# Shaping a minibinder for a gamma-glutamylcyclotransferase family protein

Target, a Sporomusaceae gamma-glutamylcyclotransferase family protein (possibly one domain of it): MKTIVGSAECLVFVYGTLQEGQANEKVAASYVQKRWRGRIKGRLYHLTDRGYPAVLLEEEGVVWGECLQLKQPEKALQALDALEEYFGPDDVRNEYDRRRCLVCSDDGQEWKAYVYVWPQGKSLPKKTTVLPEGCWPAKRQIQRPPACLL

Starting binder, 93 residues: NYEKLKKEMKRELEELFGDNELIDFLEKLLDLPVFNSDFVKKLRRQLKREADYLIEKIKKSGGSKKEIDFVKELEKRGDKLLKKYEKKLEKLD

A model of the two together, with the target as the first chain:
Amino acid sequence: MKTIVGSAECLVFVYGTLQEGQANEKVAASYVQKRWRGRIKGRLYHLTDRGYPAVLLEEEGVVWGECLQLKQPEKALQALDALEEYFGPDDVRNEYDRRRCLVCSDDGQEWKAYVYVWPQGKSLPKKTTVLPEGCWPAKRQIQRPPACLL
Amino acid sequence: NYEKLKKEMKRELEELFGDNELIDFLEKLLDLPVFNSDFVKKLRRQLKREADYLIEKIKKSGGSKKEIDFVKELEKRGDKLLKKYEKKLEKLD
């Protein structure tokens, strides 16, 4: 009998290109056991010249996304760290920091999860747009641009 | 076609960088199951950051201008190579 099943320590909240249907979903896909919609506190930005979003956890707002329960957590996090360019705590090379956040689901349940967020004290790029509804990509009534997939 | 381009790019990068420290981050990223023009743009940005980081380490350790210039030349050639593939991928994306 395994007691590690359902452990919350291998949860990752994703709000950008790792989401289902988005360009980098494949990076996590083989590791995903469960996926459900949720939200975290923070402020969501779109980085126009980069084509992907960033969250500032210390700013007010709501960010919608997906909570992923991952199998093989060491390998899964290694792949995600590589994609998100996270080299470890306080590394000046980091594009994103990996931090912990509180994820709330639609039914009110809460979990602690990892999240990749813009590092504290790092300036955002020049072409950056706030996404006030907290959804990436920004909602469209007609059509979303297709992801650039292989 | 994407798989072929990825293999060609990887081979050229390995020939250019050899066993220089700059190849290490590229190998990790190239093992991921994604390859498109946006991904190559990410590689170009990270190459610049890795090169700048390595140059600062060389300066702090008392390294020579020759060592610094070598890293700068590898970055320049690596960026040009990645830009070539970024443009090829933009036609497919």

The target site combines helical residues (Lys26, Val27, Gln78, Ala79, Ala82, Leu83), Tyr52 on a strand, and loop residues including Arg50, Glu85, Phe87, Val92, Arg93 and Glu95. Nothing here is measured: all structures and binding effects are model predictions.

Each round makes substitutions in the binder and compares the variant with the working design, the best so far.

## Helix 3 and the supporting helices

Q: Are Y2F and Y53K together likely to hurt the interaction?

A: Yes, they likely do. Binder Tyr53 rests against target Val92 and Arg93, while Tyr2 has no lasting contact. The variant cannot be placed reliably. Swapping a ring for a positive charge beside an arginine is a plausible cause, but neither substitution is tested alone.

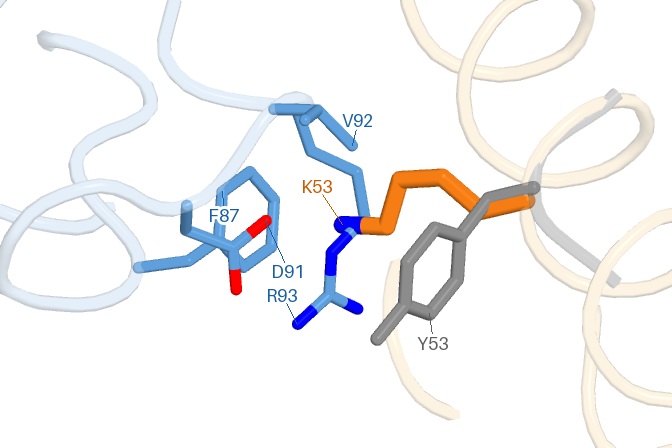
Y53K overlaid on the earlier pose near target Val92 and Arg93, with the old side chain gray, the new one orange and target residues blue. Each close-up shows one of several predicted models, with close polar atoms joined by dashes; a bond that most other predictions lack is treated as absent in the text.

Q: Does K42N enhance binding?

A: No, it reduces predicted binding. Binder Lys42 forms a salt bridge with target Glu85 and hydrogen-bonds to the Leu83 backbone. Asparagine, shorter and neutral, probably cannot do both jobs, and the pose becomes uncertain.

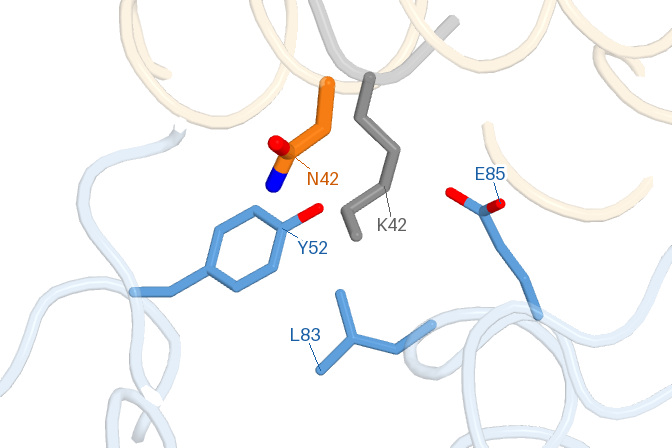
K42N beside target Tyr52, Leu83 and Glu85.

Q: Does the F25Q and Q46M variant outperform the working design?

A: Yes, it is predicted to, and both substitutions are kept. Binder Gln25 touches target Phe87, whereas Phe25 had no regular partner. Met46 retains Gln46's packing on target Glu85 but leaves Phe87. Binder Arg49 no longer sits near the like-charged target Arg50, though Leu29 and Arg45 lose some packing. The credit cannot be divided between the substitutions.

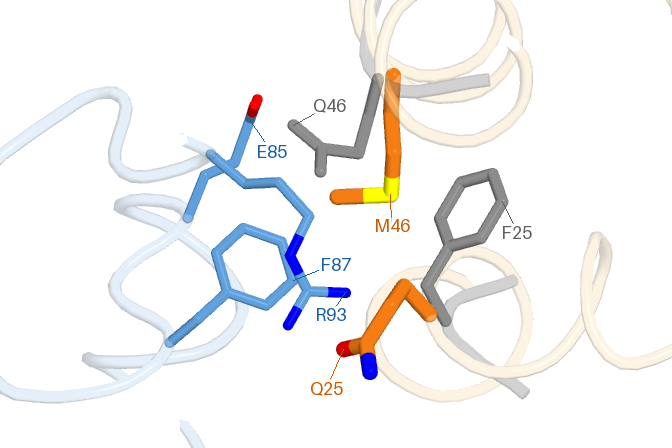
F25Q and Q46M with target Glu85, Phe87 and Arg93.

Q: Tighter or looser binding after V71I?

A: Neither, really, in the model. This helix 4 position makes no sustained target contact with either side chain, and Val71 stays.

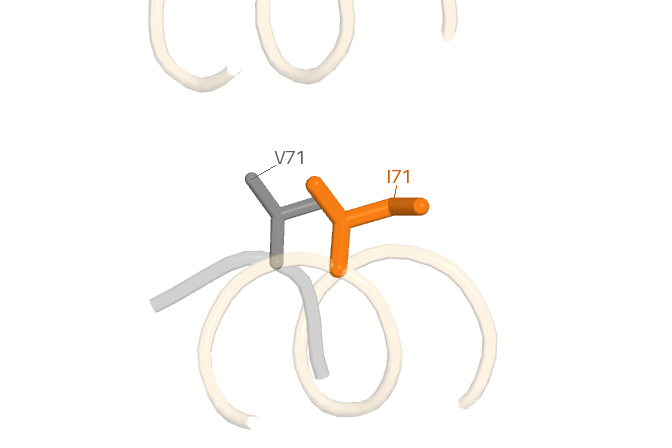
V71I, with no target residue close enough to draw.

## The binder's loop and the helices around it

Q: Is P33V likely to hurt the interaction?

A: Yes, predicted binding falls sharply. Binder Pro33, in the loop after helix 2, lies against target Lys26 and Val27. With valine, no dependable pose emerges. Both residues are nonpolar, so proline's hold on the backbone shape may be what matters.

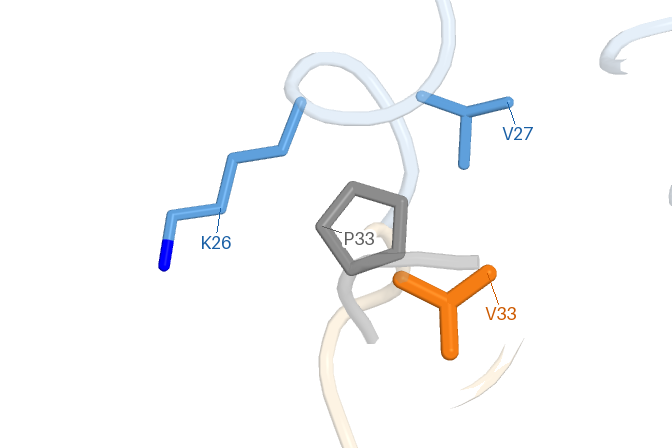
P33V overlaid on the earlier pose beside target Lys26 and Val27.

Q: Does L29Y enhance binding?

A: Yes, it enhances predicted binding, and Tyr29 is kept. Binder Leu29 only grazes target Ala82 and Leu83, while tyrosine packs against Leu83. The larger ring seems to fill the gap, outweighing a lost hydrogen bond from binder Arg49 to the target's Arg93 backbone.

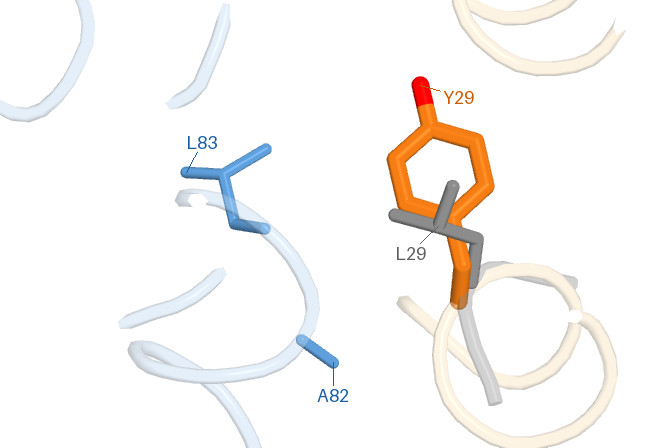
L29Y beside target Ala82 and Leu83.

Q: Does E50V outperform the working design?

A: Yes, by prediction, and Val50 carries forward. Binder Glu50's salt bridge to target Arg93 gives way to valine packing on Phe87. Binder Met46 also reaches that ring, Gln25 hydrogen-bonds to Arg93, and Lys42 meets target Tyr52, while Arg49 comes off Phe87 and Arg93. Covering an aromatic ring may be worth more here than the charge pair.

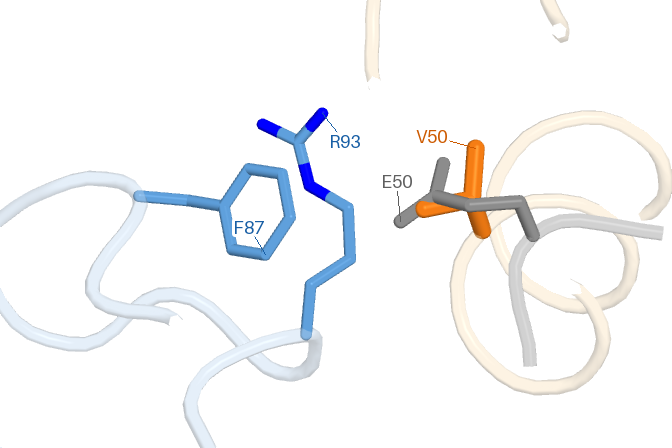
E50V with target Phe87 and Arg93.

Q: Tighter or looser binding after K6G?

A: Much looser, the model predicts. Binder Lys6 has no lasting target contact, yet the variant has no trustworthy pose. Contacts do not explain this, but glycine may destabilize helix 1 and the fold it supports.

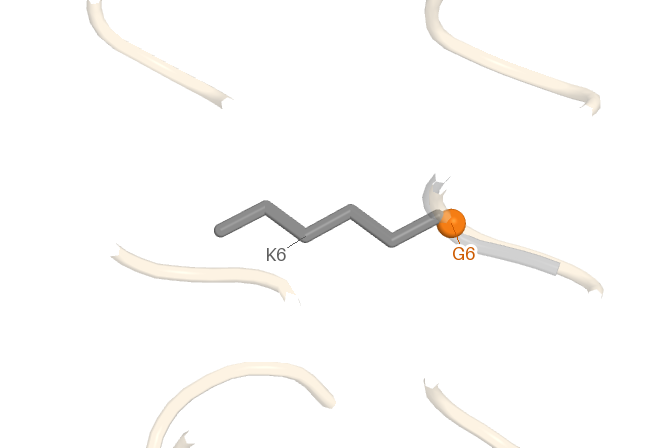
K6G overlaid on the earlier pose, with no target residue close enough to draw.

## Helix 2 and the target's Gln78–Leu83 helix

Q: Are K28I and Y29F together likely to hurt the interaction?

A: No, it probably stays about the same, so the pair is not adopted. Binder Ile28 keeps Lys28's contact with target Gln78 and adds Ala82. Phe29 covers target Ala82 as well as Tyr29's partner Leu83, which binder Lys42 now packs against too. The extra contacts bring no predicted gain.

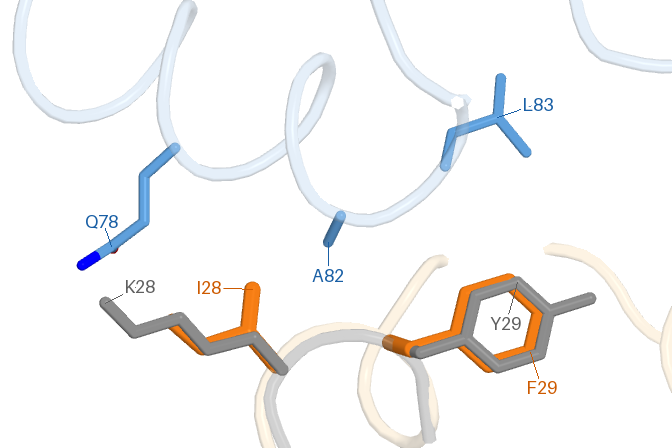
K28I and Y29F with target Gln78, Ala82 and Leu83.

Q: Does K28I alone enhance binding?

A: Yes, it is predicted to, and Ile28 joins the working design. It again spans target Gln78 and Ala82, and binder Tyr29 now reaches Ala82 too. A branched nonpolar side chain seems to suit this surface better than lysine. Comparison with the previous round suggests that Y29F cancels the benefit, though the contacts do not show why.

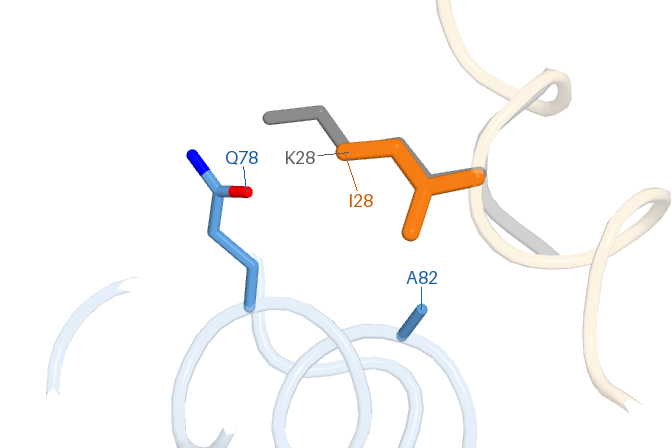
K28I beside target Gln78 and Ala82.

Q: Does K65Q outperform the working design?

A: No, they are predicted to perform alike. Neither side chain engages the target from this spot on helix 4, and Lys65 remains.

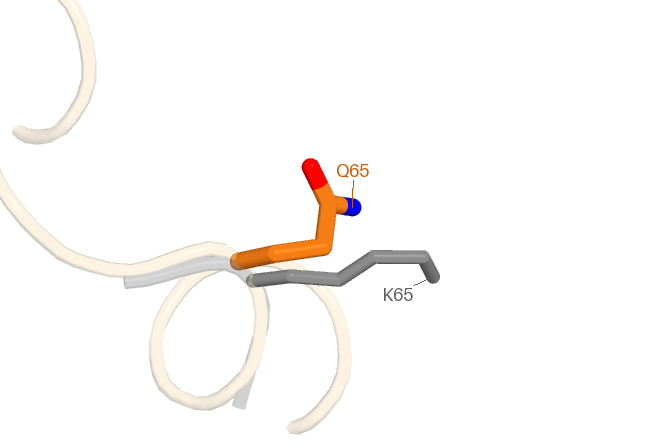
K65Q, with no target residue close enough to draw.

Q: Tighter or looser binding after Y29K?

A: Far looser, by prediction. Binder Tyr29 covers target Ala82 and Leu83, and with lysine the model finds no convincing pose. A flexible, charged side chain is probably a poor cover for this nonpolar patch.

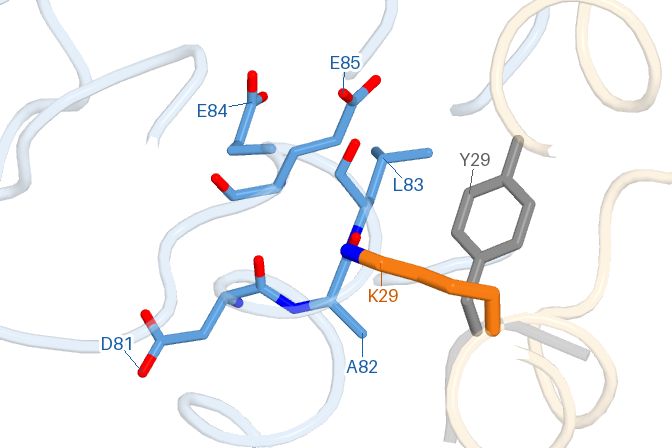
Y29K overlaid on the earlier pose near target Ala82, Leu83 and Glu85.

## Around the target's Leu83 and Arg93

Q: Is F39M likely to hurt the interaction?

A: Yes, it likely hurts a great deal. Binder Phe39, on helix 3, has no regular target partner, whereas methionine touches Leu83. However, binder Lys42 loses its salt bridge to target Glu85, and Gln25 trades its hydrogen bond to Arg93 for packing on Phe87. The Phe39 ring may brace the binder so that those polar groups line up.

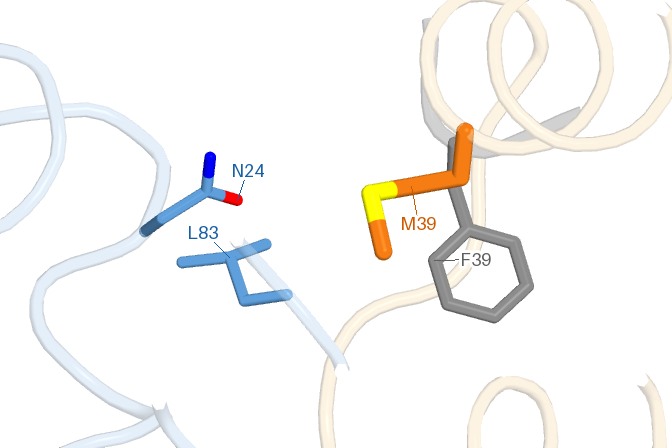
F39M near target Asn24 and Leu83.

Q: Does Q25F enhance binding?

A: No, it greatly reduces predicted binding. Restoring the original phenylalanine removes the side chain that hydrogen-bonds to target Arg93, and the pose is left in doubt. The starting design accommodates Phe25, so glutamine may matter more now that binder Glu50 no longer pairs with Arg93.

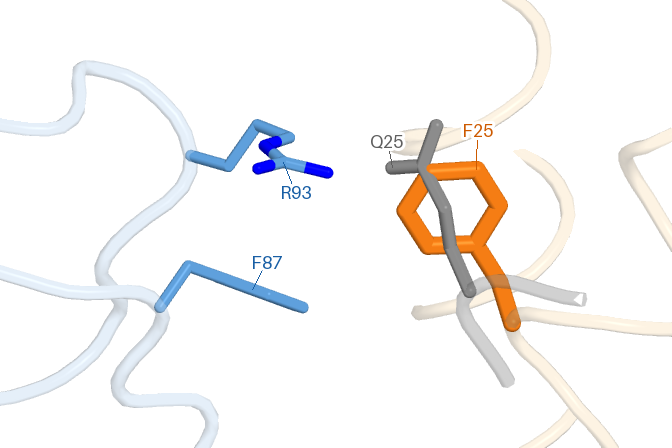
Q25F with target Phe87 and Arg93.

Q: Does the Y29K and S61E variant outperform the working design?

A: No, it is predicted to underperform badly. The binder gives up the ring that covers target Ala82 and Leu83 and cannot be placed with confidence. Binder Ser61 has no lasting target contact. Y29K alone does similar harm, so S61E offers no evident rescue.

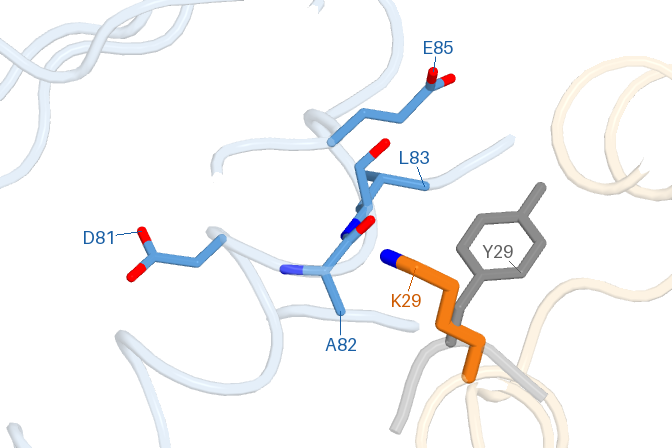
Y29K overlaid on the earlier pose beside target Asp81, Ala82, Leu83 and Glu85.

Q: Tighter or looser binding after Y29H?

A: Much looser in the model. Histidine keeps Tyr29's contact with target Ala82 and hydrogen-bonds to its backbone, but leaves Leu83. Binder Ile28 slips off Ala82, and Gln25 shifts from target Arg93 to Phe87. A smaller, more polar ring apparently cannot maintain the packing, even with a new hydrogen bond.

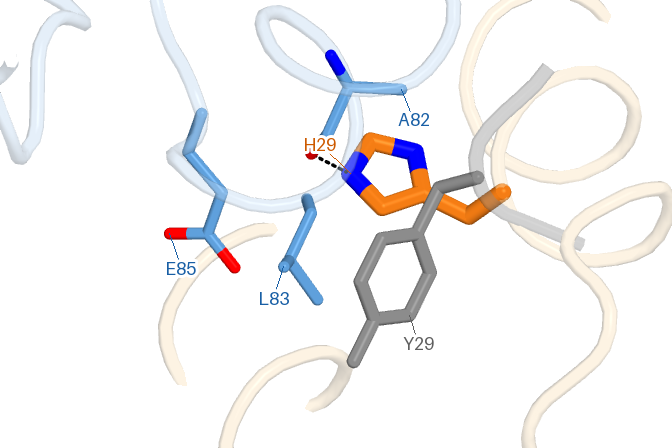
Y29H with target Ala82, Leu83 and Glu85.

Q: Is L32H likely to hurt the interaction?

A: Yes, the expected loss is large. Binder Leu32 nestles from its loop against target Ala79, Ala82 and Leu83. The histidine variant has no reliable pose, plausibly because a polar ring fits this greasy surface poorly.

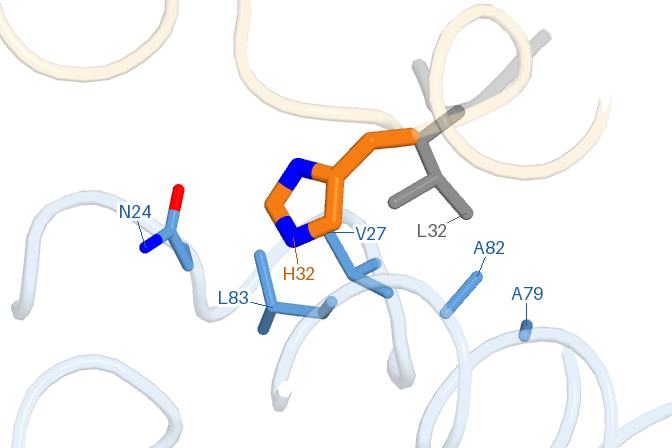
L32H overlaid on the earlier pose near target Val27, Ala79, Ala82 and Leu83.

Q: Do Y29K and I68V together enhance binding?

A: No, predicted binding drops steeply. Binder Tyr29 again is unavailable to cover target Ala82 and Leu83, and the placement is uncertain. Binder Ile68, on helix 4, makes no sustained target contact. Y29K could explain the loss by itself, leaving the effect of I68V unknown.

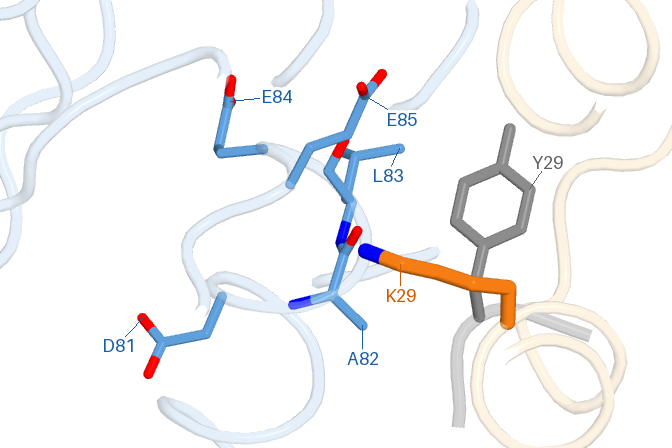
Y29K overlaid on the earlier pose near target Ala82, Leu83, Glu84 and Glu85.

## What this target wants

The best design carries F25Q, K28I, L29Y, Q46M and E50V. It is predicted to bind far better than the start, with a confidently modelled interface.

Its sequence: NYEKLKKEMKRELEELFGDNELIDQLEIYLDLPVFNSDFVKKLRRMLKRVADYLIEKIKKSGGSKKEIDFVKELEKRGDKLLKKYEKKLEKLD

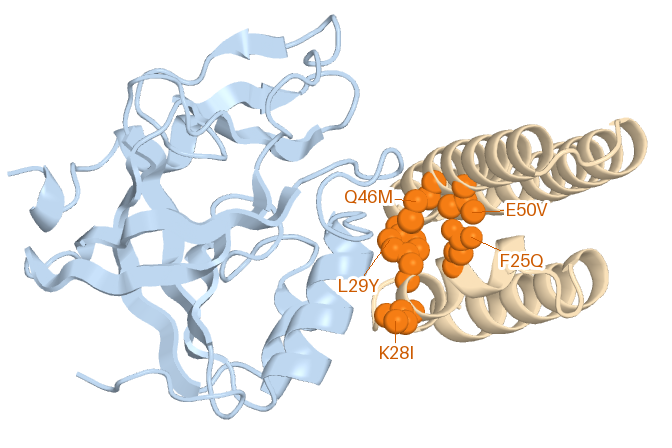
The whole final complex, with the target pale blue, the binder pale orange and side chains that differ from the start as orange spheres.

The predictions favor nonpolar cover for the target's Gln78–Leu83 helix: a branched isoleucine at binder position 28, a large tyrosine ring at 29 and leucine at 32. Binder Pro33 and Val34 extend that cover to target Val27. Along helix 3, Met46 and the small, nonpolar Val50 pack against target Phe87, and the Tyr53 ring lies on target Val92 and Arg93.

They also favor well-placed polar groups: a long, positive lysine at binder position 42 for target Glu85 and the Leu83 backbone, and glutamine at 25 to hydrogen-bond with target Arg93. Binder Arg49 pairs with target Glu85 and Glu95, and Arg45 hydrogen-bonds to target Tyr52, although neither binder arginine is tested by substitution.

The predictions argue against lysine or histidine at binder position 29, histidine at 32, valine at 33, asparagine at 42 and a return to phenylalanine at 25. They also disfavor methionine at 39 and glycine at 6, where the original residues probably support the fold without touching the target.